# Nanobody variants against a DUF721 domain-containing protein

The target, a DUF721 domain-containing protein: MMKKKDVARPMAKRLTKALREKRRWFGLAVSPSCTQRGDVEDLIERLAASIEPKPNLRLMDYFSAAERAECAASTPLTASVEGGLAVLRVHLKDAPSIRSQLQRGEALEKHGLESLTMSGKIRLVRERMGLPKPKQKRR

The starting nanobody, numbered sequentially along its chain: EVQLVESGGGLVQPGRSLTLSCAASGFTLSIIRRGWYRQAPGKQRELVAAILLRKPTYADSVKGRFTISRDNAKNSIYLQMNSLRPEDTALYYCAADETFRPYFDYWGQGTQVTVSS

Computed backbone of the complex, before any changes:
Amino acid sequence: MMKKKDVARPMAKRLTKALREKRRWFGLAVSPSCTQRGDVEDLIERLAASIEPKPNLRLMDYFSAAERAECAASTPLTASVEGGLAVLRVHLKDAPSIRSQLQRGEALEKHGLESLTMSGKIRLVRERMGLPKPKQKRR
Amino acid sequence: EVQLVESGGGLVQPGRSLTLSCAASGFTLSIIRRGWYRQAPGKQRELVAAILLRKPTYADSVKGRFTISRDNAKNSIYLQMNSLRPEDTALYYCAADETFRPYFDYWGQGTQVTVSS
């Protein structure tokens, strides 16, 4: 009763749940015209509104060019970025659309945002971007 | 079809104030950049004020005298021009863009501002 039910059922259901709820994190270059978090949130909402069905996007981190100069390390990925840096959370099902919209050099001019890297682990994105580890703070 | 319509120009005496308005229509996405430019006879068109998302910028010649503002609900921007000088005499153009490119794709027809005794 006890061990067999727990092992056999949770694996199959957990895999299905894991596929439905998987996230991807995009490390983004942000246009130097953005200087505050609200600017970037407006760009993300505009991007989301342009995609059908509307993707589930959440801004995790934003460092303006000025903030980045004070607290982020330069990496090969970010060395040529003139503006700020951001980390965007995207549901797995939406990731191909977001990658397509943000992957080319035209993305900065068109959207004010450009993808530099993506991972299923936010820690890896932050590391590749040279971002400081987040302090324990409210969401 | 995209339209930008300026209004509020006219003849005013030096030291007086004037408010320009620019209404936008026909855009399918939120407008990212809005600006006011002016062109005096025999001169190049020059930036007066711009607003990118939420942040205004100004030409040095108008700082402290002119104020750009934005009303997204009315799809409009305004230019409050105080302490007007004869050197402010120009055709004033409204400009807008849906992108971060360094130039504006859309322009109004212009409204004349003349500052003279």

All structures and binding effects here are computed, and only experiments could confirm them.

## The binder's loops around target S33, D42 and R46

Are L29S, L52V and F100I together a good idea or a bad idea for binding?

A bad idea: predicted binding drops. In the starting binder, L29 rests against target R46, L52 meets target S33, and F100 lies among target S31, S33, L43, E109, H111 and G112. The variant cannot be placed reliably on the target, and no single mutation can be blamed. The start remains the running best.

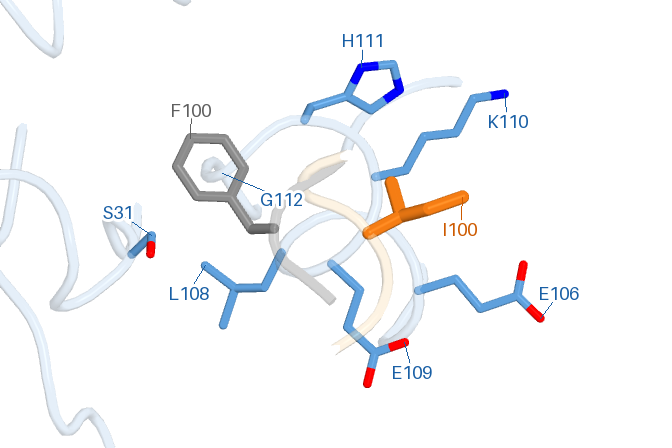
F100I is overlaid on the earlier design's pose, with the old side chain gray, the new one orange, and target residues including S31, E109 and H111 blue. In every panel, a dashed line is a polar contact in that particular model; the text counts only contacts that most of the models share.

Does L52V alone improve the fit with the target?

Yes, predicted binding improves, and this variant becomes the running best. The shorter valine only grazes target S33, while binder S30 gains a hydrogen bond to target R46. Less bulk at position 52 may let the loops settle more favorably.

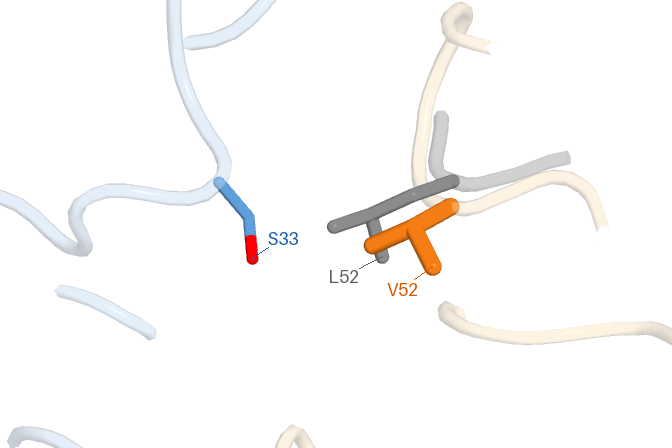
L52V is shown beside target S33.

Is F100L bad news for binding?

Yes, predicted binding suffers badly. Binder F100 spreads its ring across the patch around target S33, L43 and H111, and its backbone hydrogen-bonds to that of target E109. With leucine, no dependable binding arrangement emerges, suggesting that this version of the binder relies on the ring's broad contact.

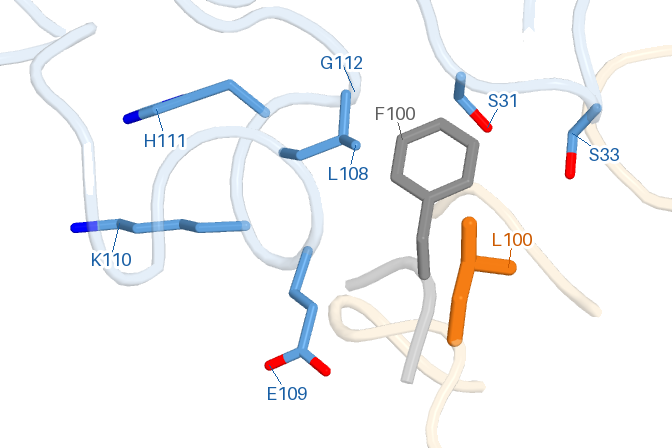
F100L is overlaid on the earlier pose near target S31, S33, E109 and H111.

Would you keep the R54S variant or drop it?

Drop it; modelled binding weakens. Binder R54, in CDR2, lies against target G38, hydrogen-bonds to its backbone, and forms salt bridges with target D39 and D42. Serine is short and uncharged, and only brushes target T35, Q36 and D39. Losing the charge pairing probably contributes to the decline.

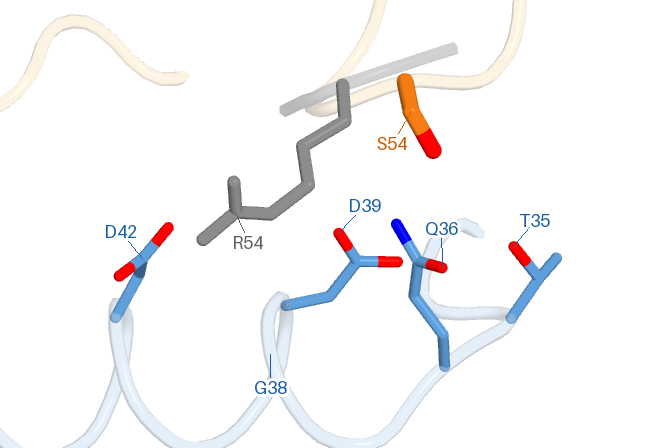
R54S is shown with target T35, Q36, G38, D39 and D42.

Is the combination of L29Q, V52H and F100H likely to harm binding?

Yes, it is predicted to be very harmful. All three mutations put polar side chains where hydrophobic ones meet the target, at R46, at S33 and around H111 respectively. Burying polar groups without partners is costly, which may explain why no convincing complex forms, but the individual effects cannot be separated.

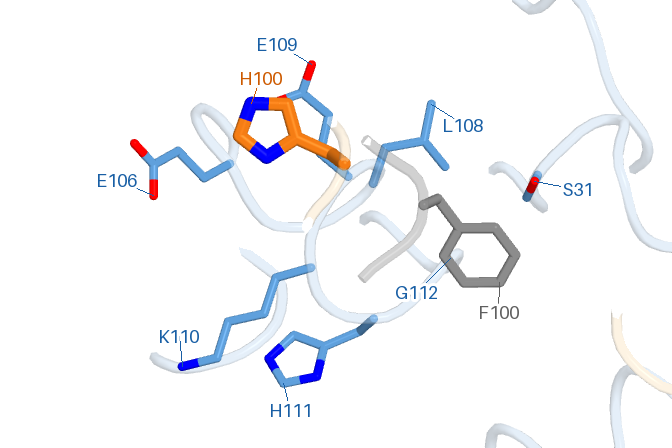
F100H is overlaid on the earlier pose near target S31, E109, H111 and G112.

How about S30E, I32Q and R101H: good idea or bad?

Bad; computed affinity falls sharply. In the running best, S30 hydrogen-bonds to target R46, I32 leans on the same arginine, and R101 lies against target E109. Glutamate might seem a natural partner for arginine, but this variant has no trustworthy placement in which to check that pairing or single out a culprit.

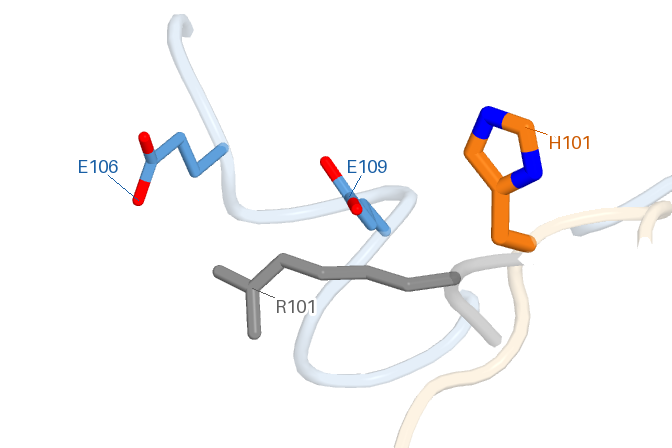
R101H is shown with target E106 and E109.

Does L29V make CDR1 a better match for the target?

No, predicted binding becomes much worse. Binder L29 touches target R46, whose long side chain offers a hydrocarbon surface as well as a charge. With valine, the binder's position on the target becomes uncertain. Valine is also hydrophobic but is shorter and branches earlier, so reach and shape seem to matter here.

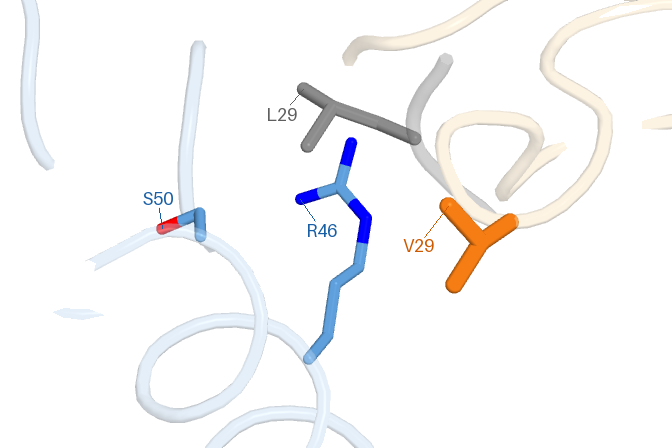
L29V is overlaid on the earlier pose beside target R46 and S50.

Does R54Y spell trouble for binding?

Yes, modelled binding suffers greatly. Tyrosine is large and can donate a hydrogen bond, but it cannot replace arginine's salt bridges to target D39 and D42. The variant finds no reliable seat on the target, which suggests that bulk is no substitute for a flexible, positively charged side chain.

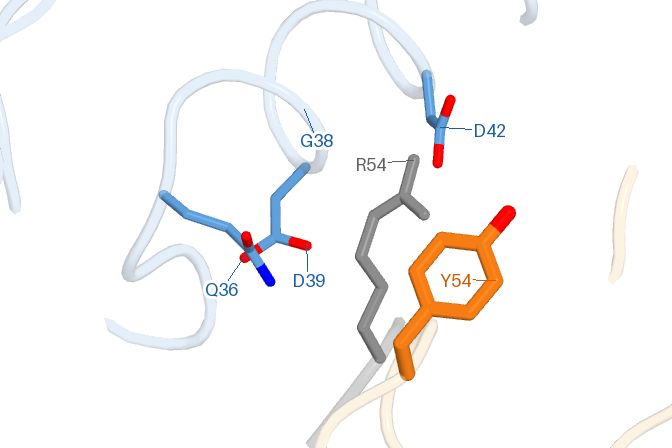
R54Y is overlaid on the earlier pose near target Q36, G38, D39 and D42.

## Contacts along and beside the target's G38 to R46 helix

Would you keep or drop a variant with I32L, R33K and E98D?

Keep it; predicted binding improves greatly, and all three mutations join L52V in the running best. Binder L32 rests on target R46 as isoleucine does, and binder D98 retains the backbone hydrogen bond to that arginine. Neither arginine nor lysine at binder position 33 touches the target steadily. These contacts do not explain the gain, and the credit belongs to the set.

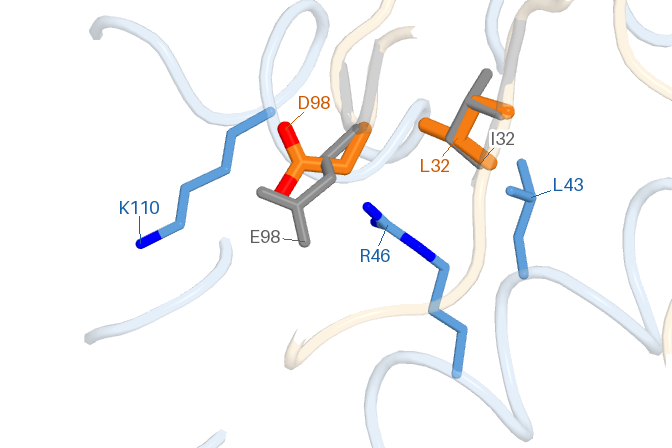
I32L and E98D are shown with target L43, R46 and K110.

Is V52N likely to be harmful to binding?

Yes, a large loss is predicted. Binder V52 makes only glancing contact with target S33, yet the asparagine variant cannot be positioned with confidence. So light a contact does not account for the loss. A small nonpolar side chain here may help shape CDR2.

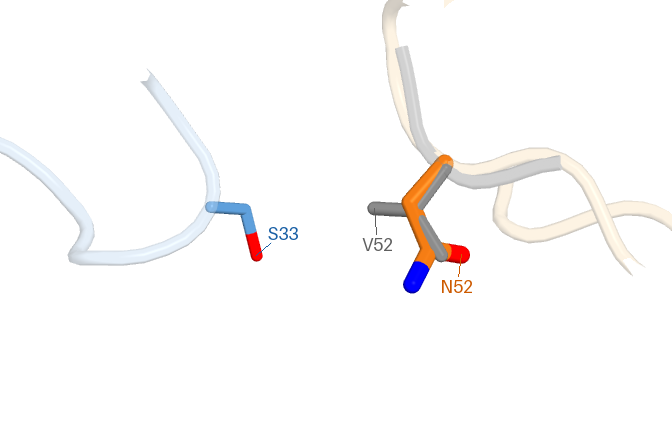
V52N is overlaid on the earlier pose beside target S33.

Is R54G a good idea or a bad one?

A bad one; expected binding drops steeply. Glycine gives up arginine's hold on target G38, D39 and D42. The effect also reaches CDR1, where binder L29 and L32 no longer rest on target R46 and binder S30 loses a hydrogen bond to it. Binder R54 may therefore help position the neighboring loop as well as its own.

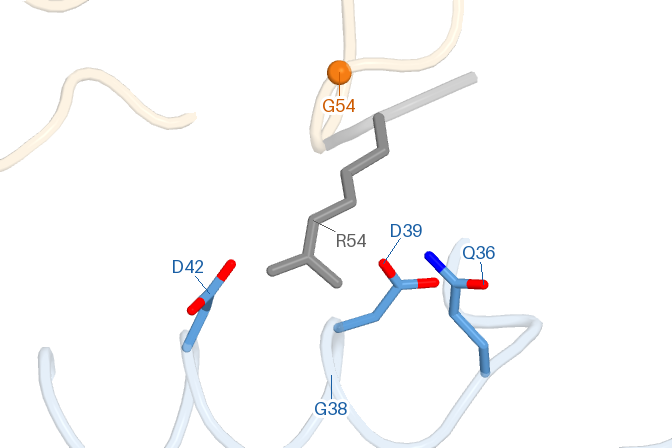
R54G is shown with target Q36, G38, D39 and D42.

Do S30Y, D98S and F100M improve complementarity at the interface?

No, computed binding is far worse. Binder Y30 lies against target E45 and R46 but lacks serine's hydrogen bonds, while binder S98 keeps the backbone bond to target R46. Binder M100 retains the backbone bond to target E109 and touches target L43 and G112, a smaller patch than phenylalanine covers. Elsewhere, binder L32 reaches target L43, and binder L29 leaves target R46. The lost CDR1 contacts are a plausible cause, though this variant cannot establish that.

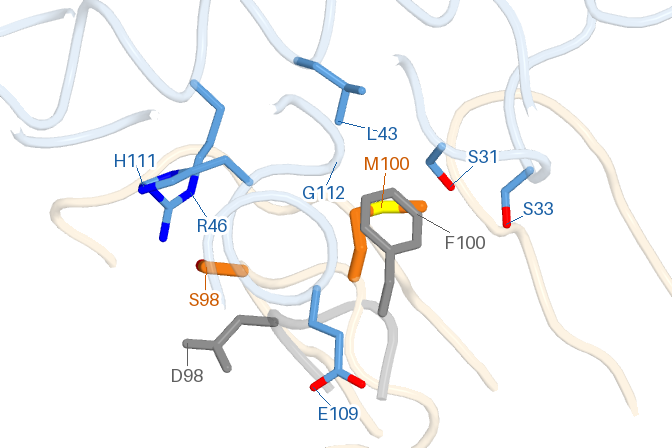
F100M and D98S are shown with target residues including L43, R46, E109 and G112.

## CDR3 between target R46 and E109

Is D98S on its own bad news for binding?

No, it is neutral news: predicted binding stays about the same, and the running best keeps D98. Both residues hydrogen-bond to target R46 through their backbone, so a negative side chain appears unnecessary. This points toward S30Y, F100M or the combination as the source of the previous variant's loss.

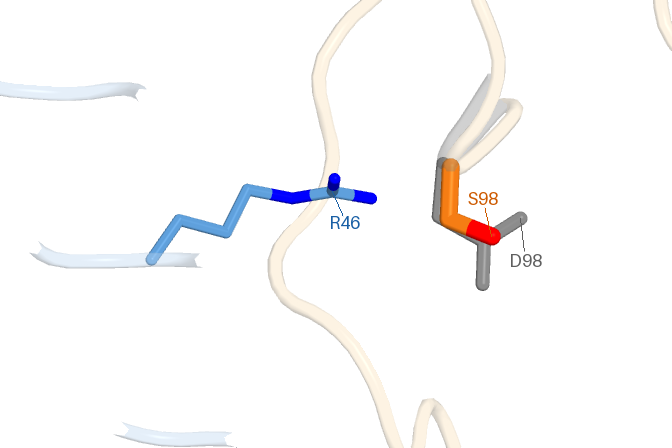
D98S is shown beside target R46.

Would you keep or drop F100L when it is made in the current running best?

Keep it; modelled binding improves, making this the new running best. Leucine preserves the contact with target S33 and the backbone bond to target E109, but gives up the ring's other contacts, including target L43. Binder L32 now meets that target leucine instead.

The same mutation is strongly unfavorable in the prediction made without I32L, R33K and E98D, so its effect depends on one or more of them. Perhaps binder L32 can use the room left by the ring in a way that isoleucine cannot.

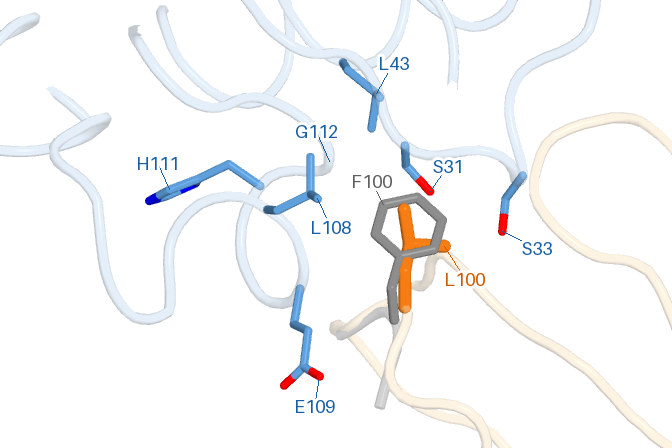
F100L is shown with target residues including S33, L43, E109 and H111.

Is R101K likely to hurt binding?

No, it is predicted to be about neutral, and the running best keeps R101. This arginine forms salt bridges with target E106 and E109, whereas lysine only skims target E109. The contacts alone would suggest a loss. The retained positive charge may be enough near these glutamates, or the bridges may contribute little.

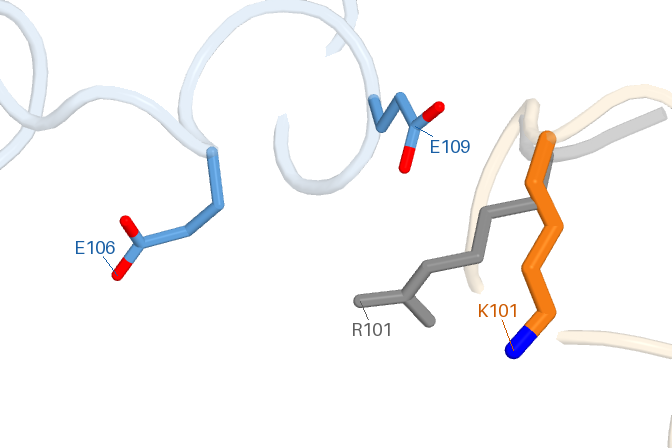
R101K is shown with target E106 and E109.

## CDR1 against target L43 and R46

What about L29D: good idea or bad idea?

Bad idea; predicted affinity falls a long way. Although aspartate is opposite in charge to target R46, it hardly touches the residue that leucine lies against. Binder S30 gains some contact with that arginine, evidently too little to compensate. As with L29V, the likely problem is the loss of leucine's nonpolar reach.

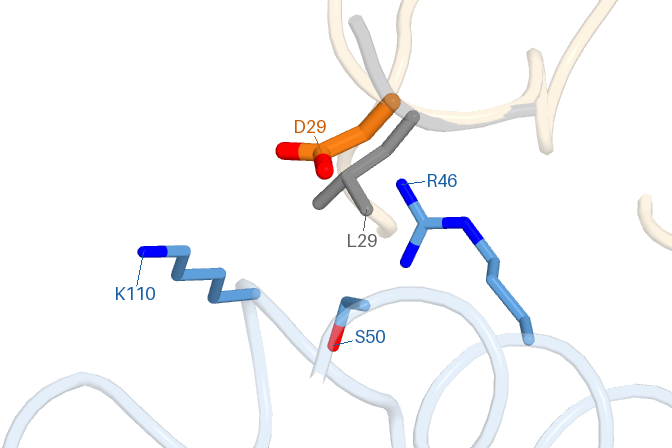
L29D is shown with target R46, S50 and K110.

Does L32E improve complementarity with the target?

No, modelled binding worsens greatly, and the variant has no well-defined place on the target. Binder L32 nestles against target L43 and R46. Glutamate could in principle pair with the arginine, but it would also bring a charge against the leucine, which probably costs more than it returns.

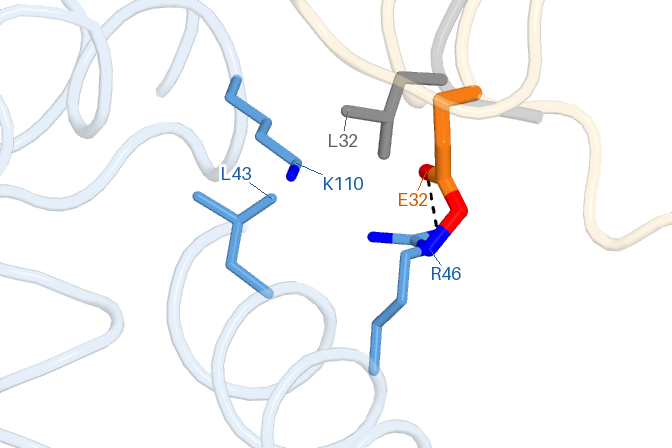
L32E is shown with target L43, R46 and K110.

## The whole interface

The best design overall carries I32L, R33K, L52V, E98D and F100L. It is predicted to bind far better than the start, with a confidently modelled interface.

Its sequence is: EVQLVESGGGLVQPGRSLTLSCAASGFTLSILKRGWYRQAPGKQRELVAAIVLRKPTYADSVKGRFTISRDNAKNSIYLQMNSLRPEDTALYYCAADDTLRPYFDYWGQGTQVTVSS

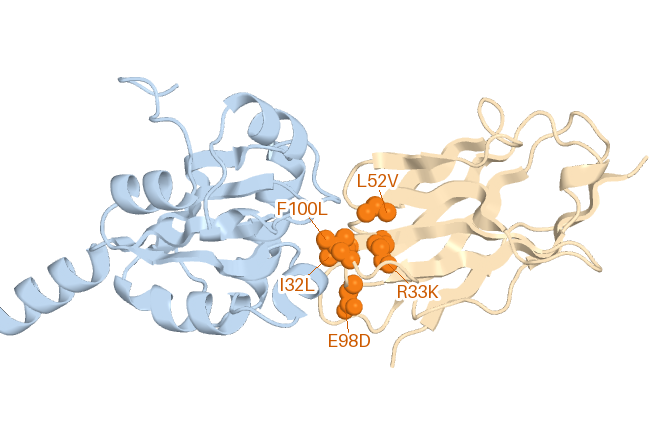
The final complex shows the target in pale blue and the binder in pale orange, with side chains that differ from the start as orange spheres.

What does this target want from a binder?

Around target R46, the predictions favor nonpolar contact and hydrogen bonds: leucines at binder positions 29 and 32, serine at 30, and a backbone bond from 98, where aspartate and serine do about equally well. At the acidic start of the same helix, they favor binder R54, which in the best design bonds to target G38 and D42. Beside it, binder L53 covers target S33, C34, D39 and L43, though no variant tests it, and valine is the best residue tried at binder position 52.

In CDR3, binder T99 rests on target K110, and binder position 100 joins backbone to backbone with target E109. That position favors a hydrophobic side chain: leucine when I32L, R33K and E98D are present, and phenylalanine when they are absent. Either arginine or lysine serves at binder position 101.

The predictions argue against acidic residues at binder positions 29 and 32, a shorter side chain at 29, asparagine at 52, and giving up the arginine at 54.